# Side-chain substitutions at a nanobody–sortase interface

The starting design is a 123-residue nanobody modelled against bacterial sortase, with CDR3 running along a target strand and CDR2 resting against a neighbouring helix.

Target sequence: MKVYHGSSAVVNKPDIKFSRKNLDFGKGFYVTSYQEQAENWAKRKALRKGTAPIVSAYTLNEDFDRFQILRFEQDNKAWIDFVCACRSGKDIYRNYDIIIGSVANDKVYTAVDMYYRGIWDIERTLSEIKYYKMNDQYCLITQQFIDAKLLFIDSYEVAL

Starting design: EVQLVESGGGVVQPGRSLRLSCAASGFTFSRAVMHWVRQAPGKGLEWIGNISFGGLWNYNPSLKSLVTISRDDSTNTLYLQMNSLRAEDTAIYYCARAKWNTVTSNISRLAYWGKGTLVTVSS

Predicted structure:
Amino acid sequence: MKVYHGSSAVVNKPDIKFSRKNLDFGKGFYVTSYQEQAENWAKRKALRKGTAPIVSAYTLNEDFDRFQILRFEQDNKAWIDFVCACRSGKDIYRNYDIIIGSVANDKVYTAVDMYYRGIWDIERTLSEIKYYKMNDQYCLITQQFIDAKLLFIDSYEVAL
Amino acid sequence: EVQLVESGGGVVQPGRSLRLSCAASGFTFSRAVMHWVRQAPGKGLEWIGNISFGGLWNYNPSLKSLVTISRDDSTNTLYLQMNSLRAEDTAIYYCARAKWNTVTSNISRLAYWGKGTLVTVSS
Repeated sequence: MKVYHGSSAVVNKPDIKFSRKNLDFGKGFYVTSYQEQAENWAKRKALRKGTAPIVSAYTLNEDFDRFQILRFEQDNKAWIDFVCACRSGKDIYRNYDIIIGSVANDKVYTAVDMYYRGIWDIERTLSEIKYYKMNDQYCLITQQFIDAKLLFIDSYEVAL
Repeated sequence: EVQLVESGGGVVQPGRSLRLSCAASGFTFSRAVMHWVRQAPGKGLEWIGNISFGGLWNYNPSLKSLVTISRDDSTNTLYLQMNSLRAEDTAIYYCARAKWNTVTSNISRLAYWGKGTLVTVSS
């Protein structure tokens, strides 16, 4: 399948050594199957950094034999609890080579944050997020998985 | 080879509690997402809930007050606790998993099933 990464530079050989911590599914290399989503991320990063918005494209080999996968098909309590654990710095994600699920956009992020802080219960949090799931993210956690399954295609600068 | 074996079914009076077990082998149970599903006589399959690594759970909203799913990774055993049982809870109860660890309520994702255990709730 084709996947995309939005950033300020071409990433032809992703290296998780340089990836950020405490993201939705922990430390790893993040891609999406939605090209527009990657373009929007590239634009936001370019605006903040004063750089060019770059999208890198890859083929993701979906034959996951010999690797540990976790997939969330819905934004449910388990997804929320997992995201909260990862964002708090817990290493629960290290049990897997790849994690797949939704991205917390600005409104979903607010709902997850309110739940994480104990202000909203699970019922209120689920009620608030059910209208905002038009995205995905693939967190590639291990370098072994990246090297085996992710093949760089090309890159381009996003028009503003 | 993935094997799932349910037990603990039987005849129980309304208002009583029952705990079902599912013995698992042939995969890394501690990392697995495990599911419970039931089928009442003459009805379709009804997803009950799942449990993932670290005990993170989801329940069918219509059943969440009646059930608790738990796991014991040291014995590779999945549990379903049911309380305040009613006649409509009479069903064959199955444990199941998808080919890949999947947190979902979509039963069509479930590839490995036990043979089930019958629970009959009657006075």

Every structure and outcome here reflects a computed view of the interface, not a laboratory measurement. Numbering is sequential along each chain rather than by an antibody scheme.

In CDR3, binder N101 and V103 pair their backbones with target R71 and E73. In CDR2, binder L56, W57 and N58 cover the helix around target K77, A78 and F82. Binder R31 of CDR1 reaches target Y96, and framework K64 forms a salt bridge with target E123. All substitutions are in the binder, and each mutant is built from and compared with the running best, initially the starting design.

## 1. W100R+R109G

W100 lies against target F64 and I69, while R109 forms a salt bridge with target E73. In the prediction, W100R+R109G seems to hurt binding severely. No reliable bound arrangement emerges. Placing a charge on a hydrophobic patch and deleting a salt bridge could both be costly, but their effects cannot be separated.

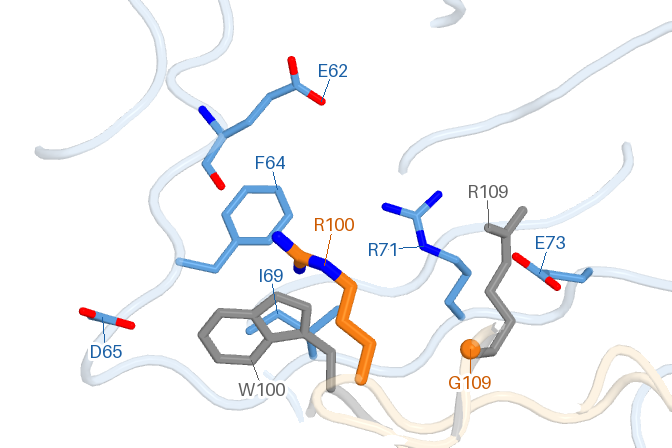
W100R+R109G is laid onto the earlier design's pose, with old side chains in gray, new ones in orange and target residues, including F64, I69 and E73, in blue. Each close-up shows one of several predicted models, with close polar atoms joined by dashes; the text counts only contacts that most of the models share.

## 2. N58S

N58 contacts target N76 and A78 and hydrogen-bonds to N76 and the backbone of K77 and A78. The predicted outcome of N58S for engagement of the target is a loss. Serine keeps only the bond to target N76, probably because it is too short to reach the backbone at the start of the helix.

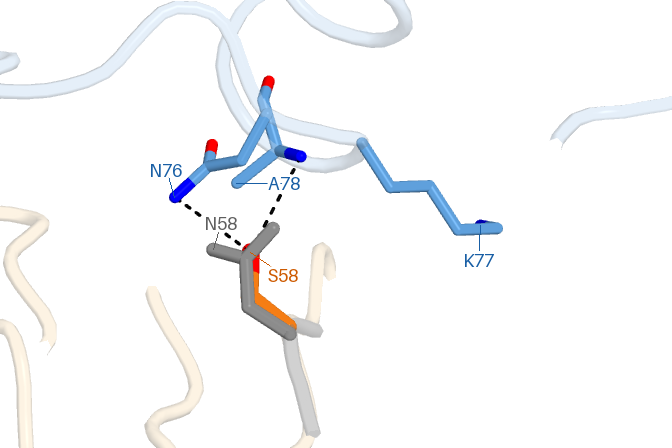
N58S is shown with target N76, K77 and A78.

## 3. T104N

T104 rests against target E73 and hydrogen-bonds to it. Modelled binding deteriorates sharply after T104N, and the nanobody cannot be placed with confidence. Asparagine is also polar, but may not reproduce the compact arrangement of threonine's hydroxyl and methyl groups.

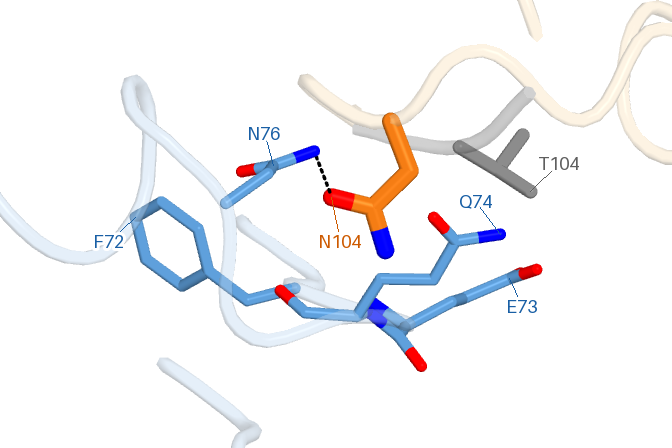
T104N is shown with target F72, E73, Q74 and N76.

## 4. F53V

F53 leans on target loop residues I92 and N95. Predicted binding after F53V is greatly improved, and this mutant becomes the running best. Valine instead contacts target F82 and Y96, suggesting that a small branched side chain fits against these aromatic rings where phenylalanine cannot.

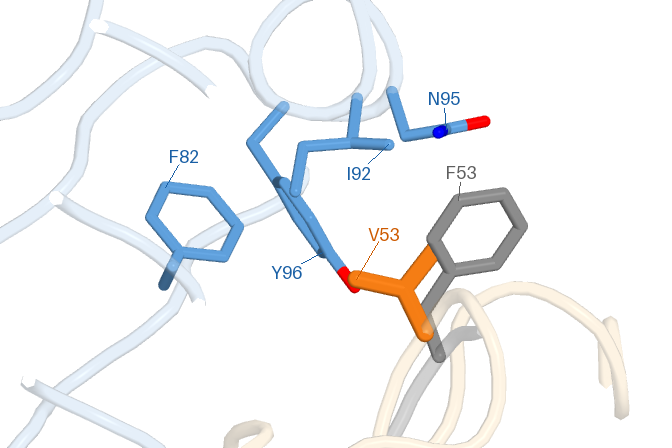
F53V is shown with target F82, I92, N95 and Y96.

## 5. W57E

W57 lies along target K77. The W57E substitution severely compromises predicted affinity and leaves the binding geometry uncertain. Although glutamate could in principle pair with lysine, the broad indole surface against the lysine's hydrocarbon chain appears more valuable.

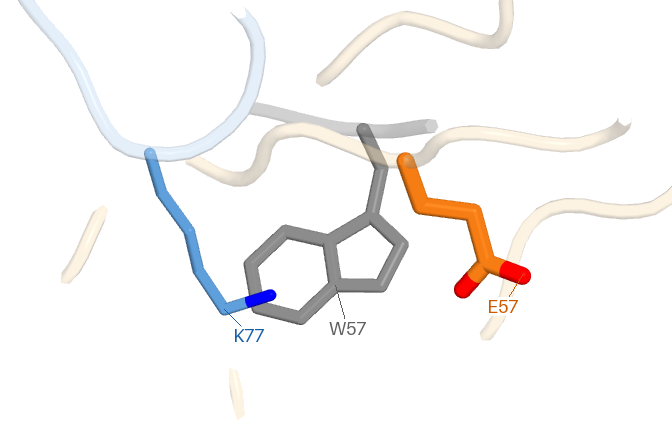
W57E is shown beside target K77.

## 6. T102R+T104K

T102 contacts target R71 and E73, and T104 hydrogen-bonds to the same glutamate. T102R+T104K is predicted to be strongly affinity-lowering, with no dependable model of the complex. Long cationic side chains may crowd the paired backbones or be repelled by target R71, though neither substitution can be blamed individually.

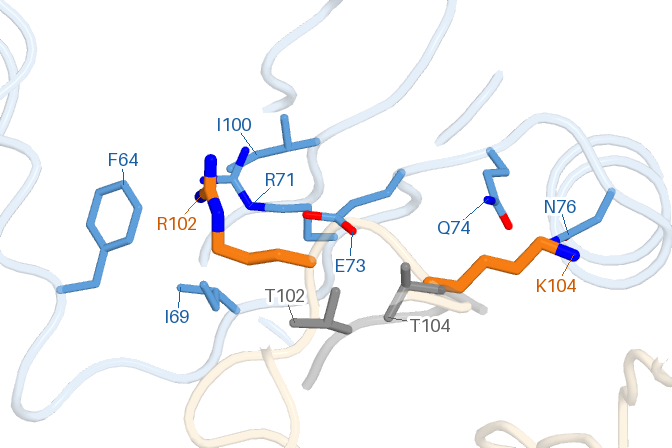
T102R+T104K is laid onto the earlier design's pose near target R71, E73 and Q74.

## 7. W57T

W57T replaces the ring covering target K77 with a small, neutral side chain. It seems to hurt computed binding badly. Threonine loses that contact and only grazes target A78. Together with W57E, this points to loss of the large ring, rather than charge alone, as the likely problem.

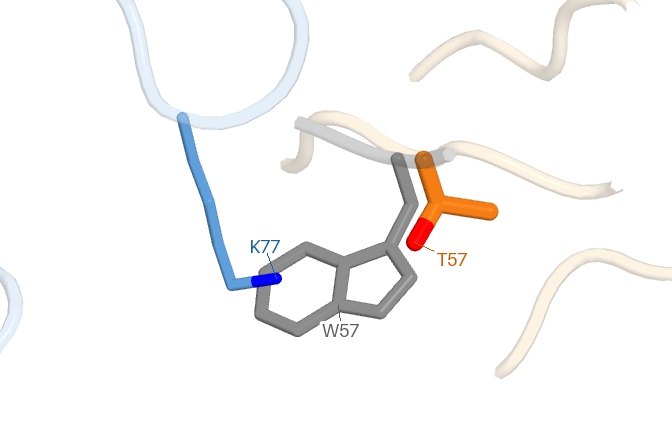
W57T is shown beside target K77.

## 8. N58P+S105Q

N58 bonds to target N76 and the start of the helix, while S105 hydrogen-bonds to target Q74. The expected outcome of N58P+S105Q for target engagement is a large loss. The new contacts cannot be assigned reliably. Proline lacks asparagine's side-chain amide and constrains the backbone, a plausible cause, but the longer glutamine may also contribute.

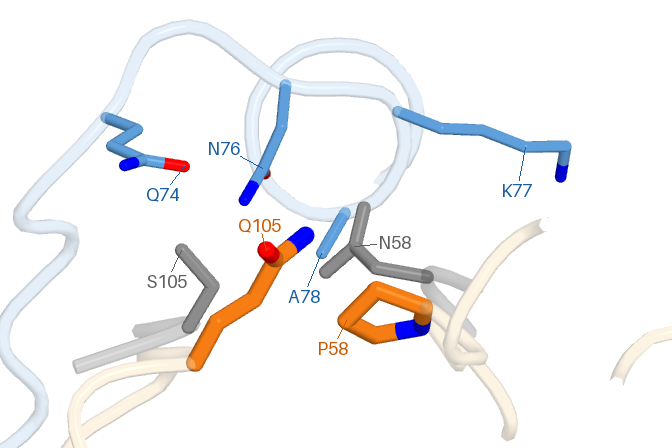
N58P+S105Q is shown with target Q74, N76, K77 and A78.

## 9. N101R

N101 hydrogen-bonds to the backbone of target I69, contacts target L70 and pairs its own backbone with target R71. Predicted binding deteriorates greatly after N101R, and no well-defined pose remains. A short amide probably fastens this strand edge in a way that the long, charged arginine cannot.

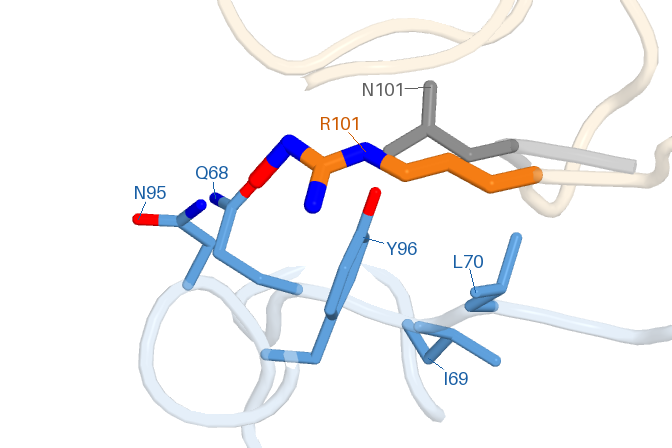
N101R is shown with target Q68, I69, L70, N95 and Y96.

## 10. R31L+T102I

In the running best, R31 touches target N95 and makes a backbone hydrogen bond to target Y96, while T102 contacts target R71 and E73. Computed binding after R31L+T102I is improved, and both substitutions join F53V in the running best.

L31 keeps the backbone bond and nestles against target Q68, N95 and Y96, whereas I102 retains only target E73. The broader packing of leucine is a plausible explanation, although this mutant alone cannot apportion the gain.

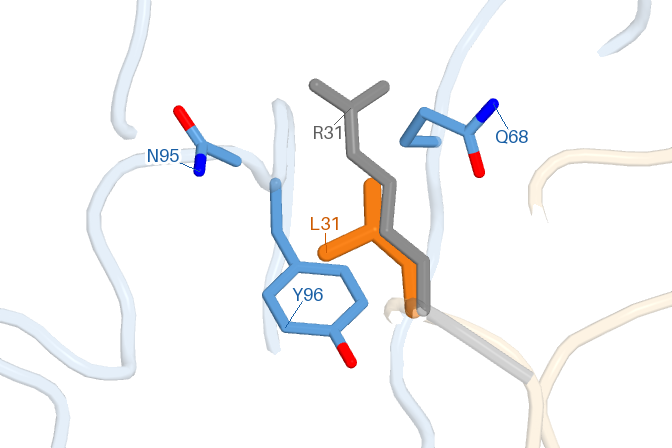
R31L is shown with target Q68, N95 and Y96.

## 11. N58R+R109E

N58 bonds to the start of the target helix, and R109 pairs with target E73 while sitting near the like-charged target R71. N58R+R109E severely compromises expected affinity, yielding no trustworthy placement. Arginine may be too long for the site at the helix, and glutamate may be repelled by target E73 despite the nearby positive charge. Either could account for the loss.

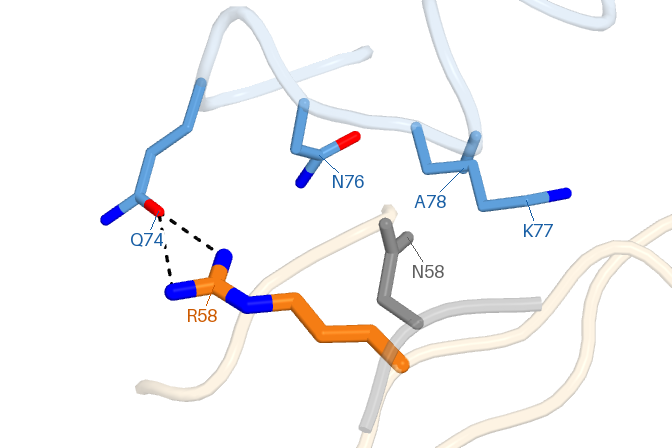
N58R is shown with target Q74, N76, K77 and A78.

## 12. W100L+N106K

W100 contacts target F64 in the running best, and N106 has no consistent partner. W100L+N106K is predicted to be roughly affinity-preserving and is not carried forward. L100 settles against target I69, while K106 only brushes target E73. The hydrophobic patch may accept a smaller nonpolar residue, unless the two substitutions offset each other.

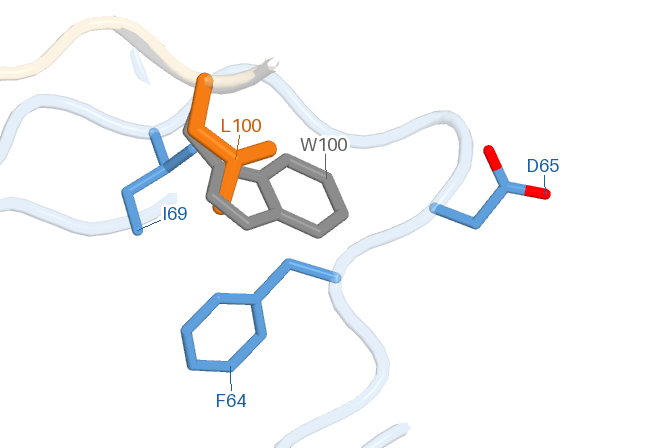
W100L is shown with target F64, D65 and I69.

## 13. S52N

S52 makes only marginal contact with target A78. S52N seems to hurt modelled binding. Asparagine skims target L70, F72, F82 and Y96, and binder L56 loses its contact with target A78. The amide probably gives up water in this largely nonpolar pocket without gaining hydrogen bonds in return.

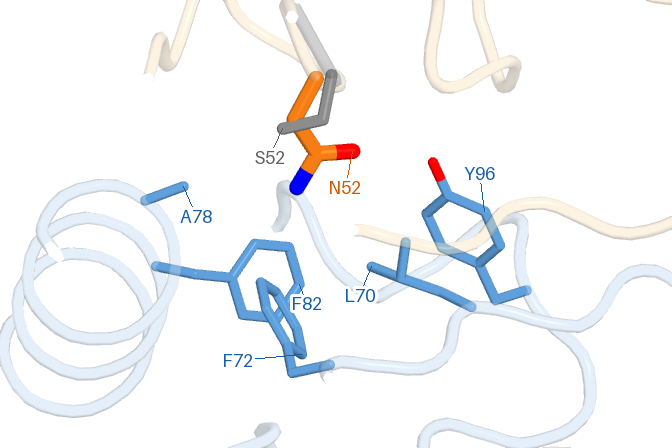
S52N is shown with target L70, F72, A78, F82 and Y96.

## 14. S52Q

S52Q puts a longer amide in place of the serine next to target A78. The predicted outcome for target engagement is a large loss. The pose is too uncertain to explain this through contacts, but added length may worsen the mismatch between a polar group and nonpolar surroundings.

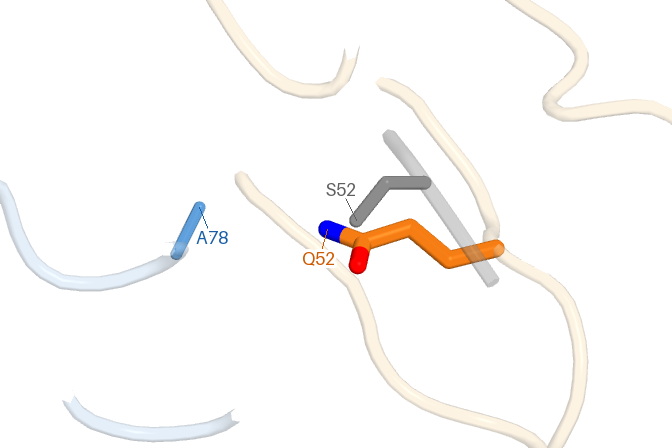
S52Q is shown beside target A78.

## 15. I102T

I102 touches target E73, and I102T restores the starting residue while keeping L31. Predicted binding remains comparable, so the running best retains isoleucine. Threonine regains contact with target R71 without evident benefit. This suggests that R31L supplies most of the gain in mutant 10.

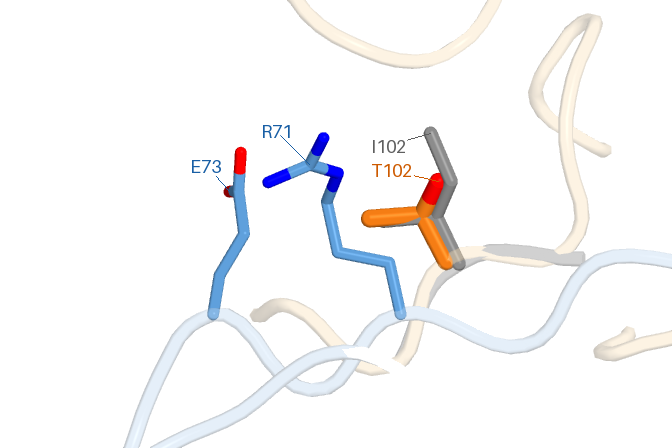
I102T is shown with target R71 and E73.

## 16. S52L

S52L exchanges the serine that grazes target A78 for a branched hydrocarbon. Modelled binding after S52L is improved, and the mutant becomes the running best. Leucine packs against target F72 and A78, apparently outweighing the loss of binder L56's contact with target A78 and binder N58's hydrogen bond to target N76. Since the similarly sized asparagine fares worse than serine, the pocket seems to reward nonpolar character rather than bulk alone.

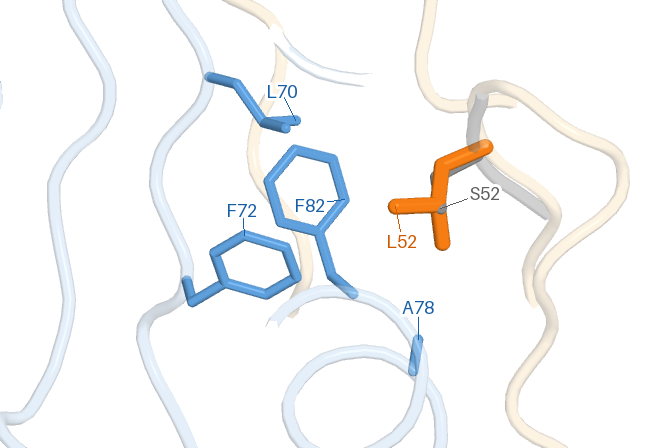
S52L is shown with target L70, F72, A78 and F82.

## The final design and what the target favors

The overall best design is R31L+S52L+F53V+T102I. Its interface is confidently modelled, and it is predicted to bind far better than the starting design.

Final design: EVQLVESGGGVVQPGRSLRLSCAASGFTFSLAVMHWVRQAPGKGLEWIGNILVGGLWNYNPSLKSLVTISRDDSTNTLYLQMNSLRAEDTAIYYCARAKWNIVTSNISRLAYWGKGTLVTVSS

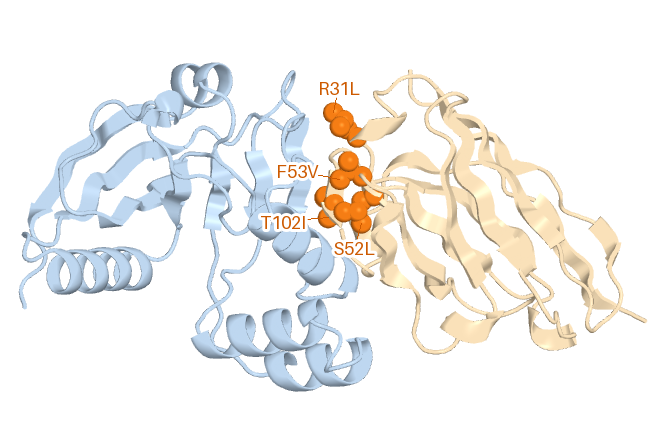
The whole final complex is shown with the target in pale blue, the binder in pale orange and side chains that differ from the start as orange spheres.

The predictions favor aliphatic side chains against the target surface formed by F72, A78, F82, I92 and Y96. In the binder, these are leucine at 52, valine at 53 and probably leucine at 31, alongside the unchanged L56. At the start of the target helix, they favor the broad ring of binder W57 over target K77, and the amide of binder N58 for hydrogen bonds to the backbone.

Along the target strand, they favor keeping CDR3's backbone pairing and the short polar side chains of binder N101 and T104. Binder position 102 accepts threonine or isoleucine, and position 100 appears to accept tryptophan or leucine. Binder S105 and R109 provide polar contacts to target Q74 and E73, respectively, although neither is tested alone.

The predictions disfavor amides at binder position 52, phenylalanine at 53, smaller polar residues at 57, serine at 58, arginine at 101 and asparagine at 104. A nearby opposite charge on the target is not reason enough to replace a side chain that already fits.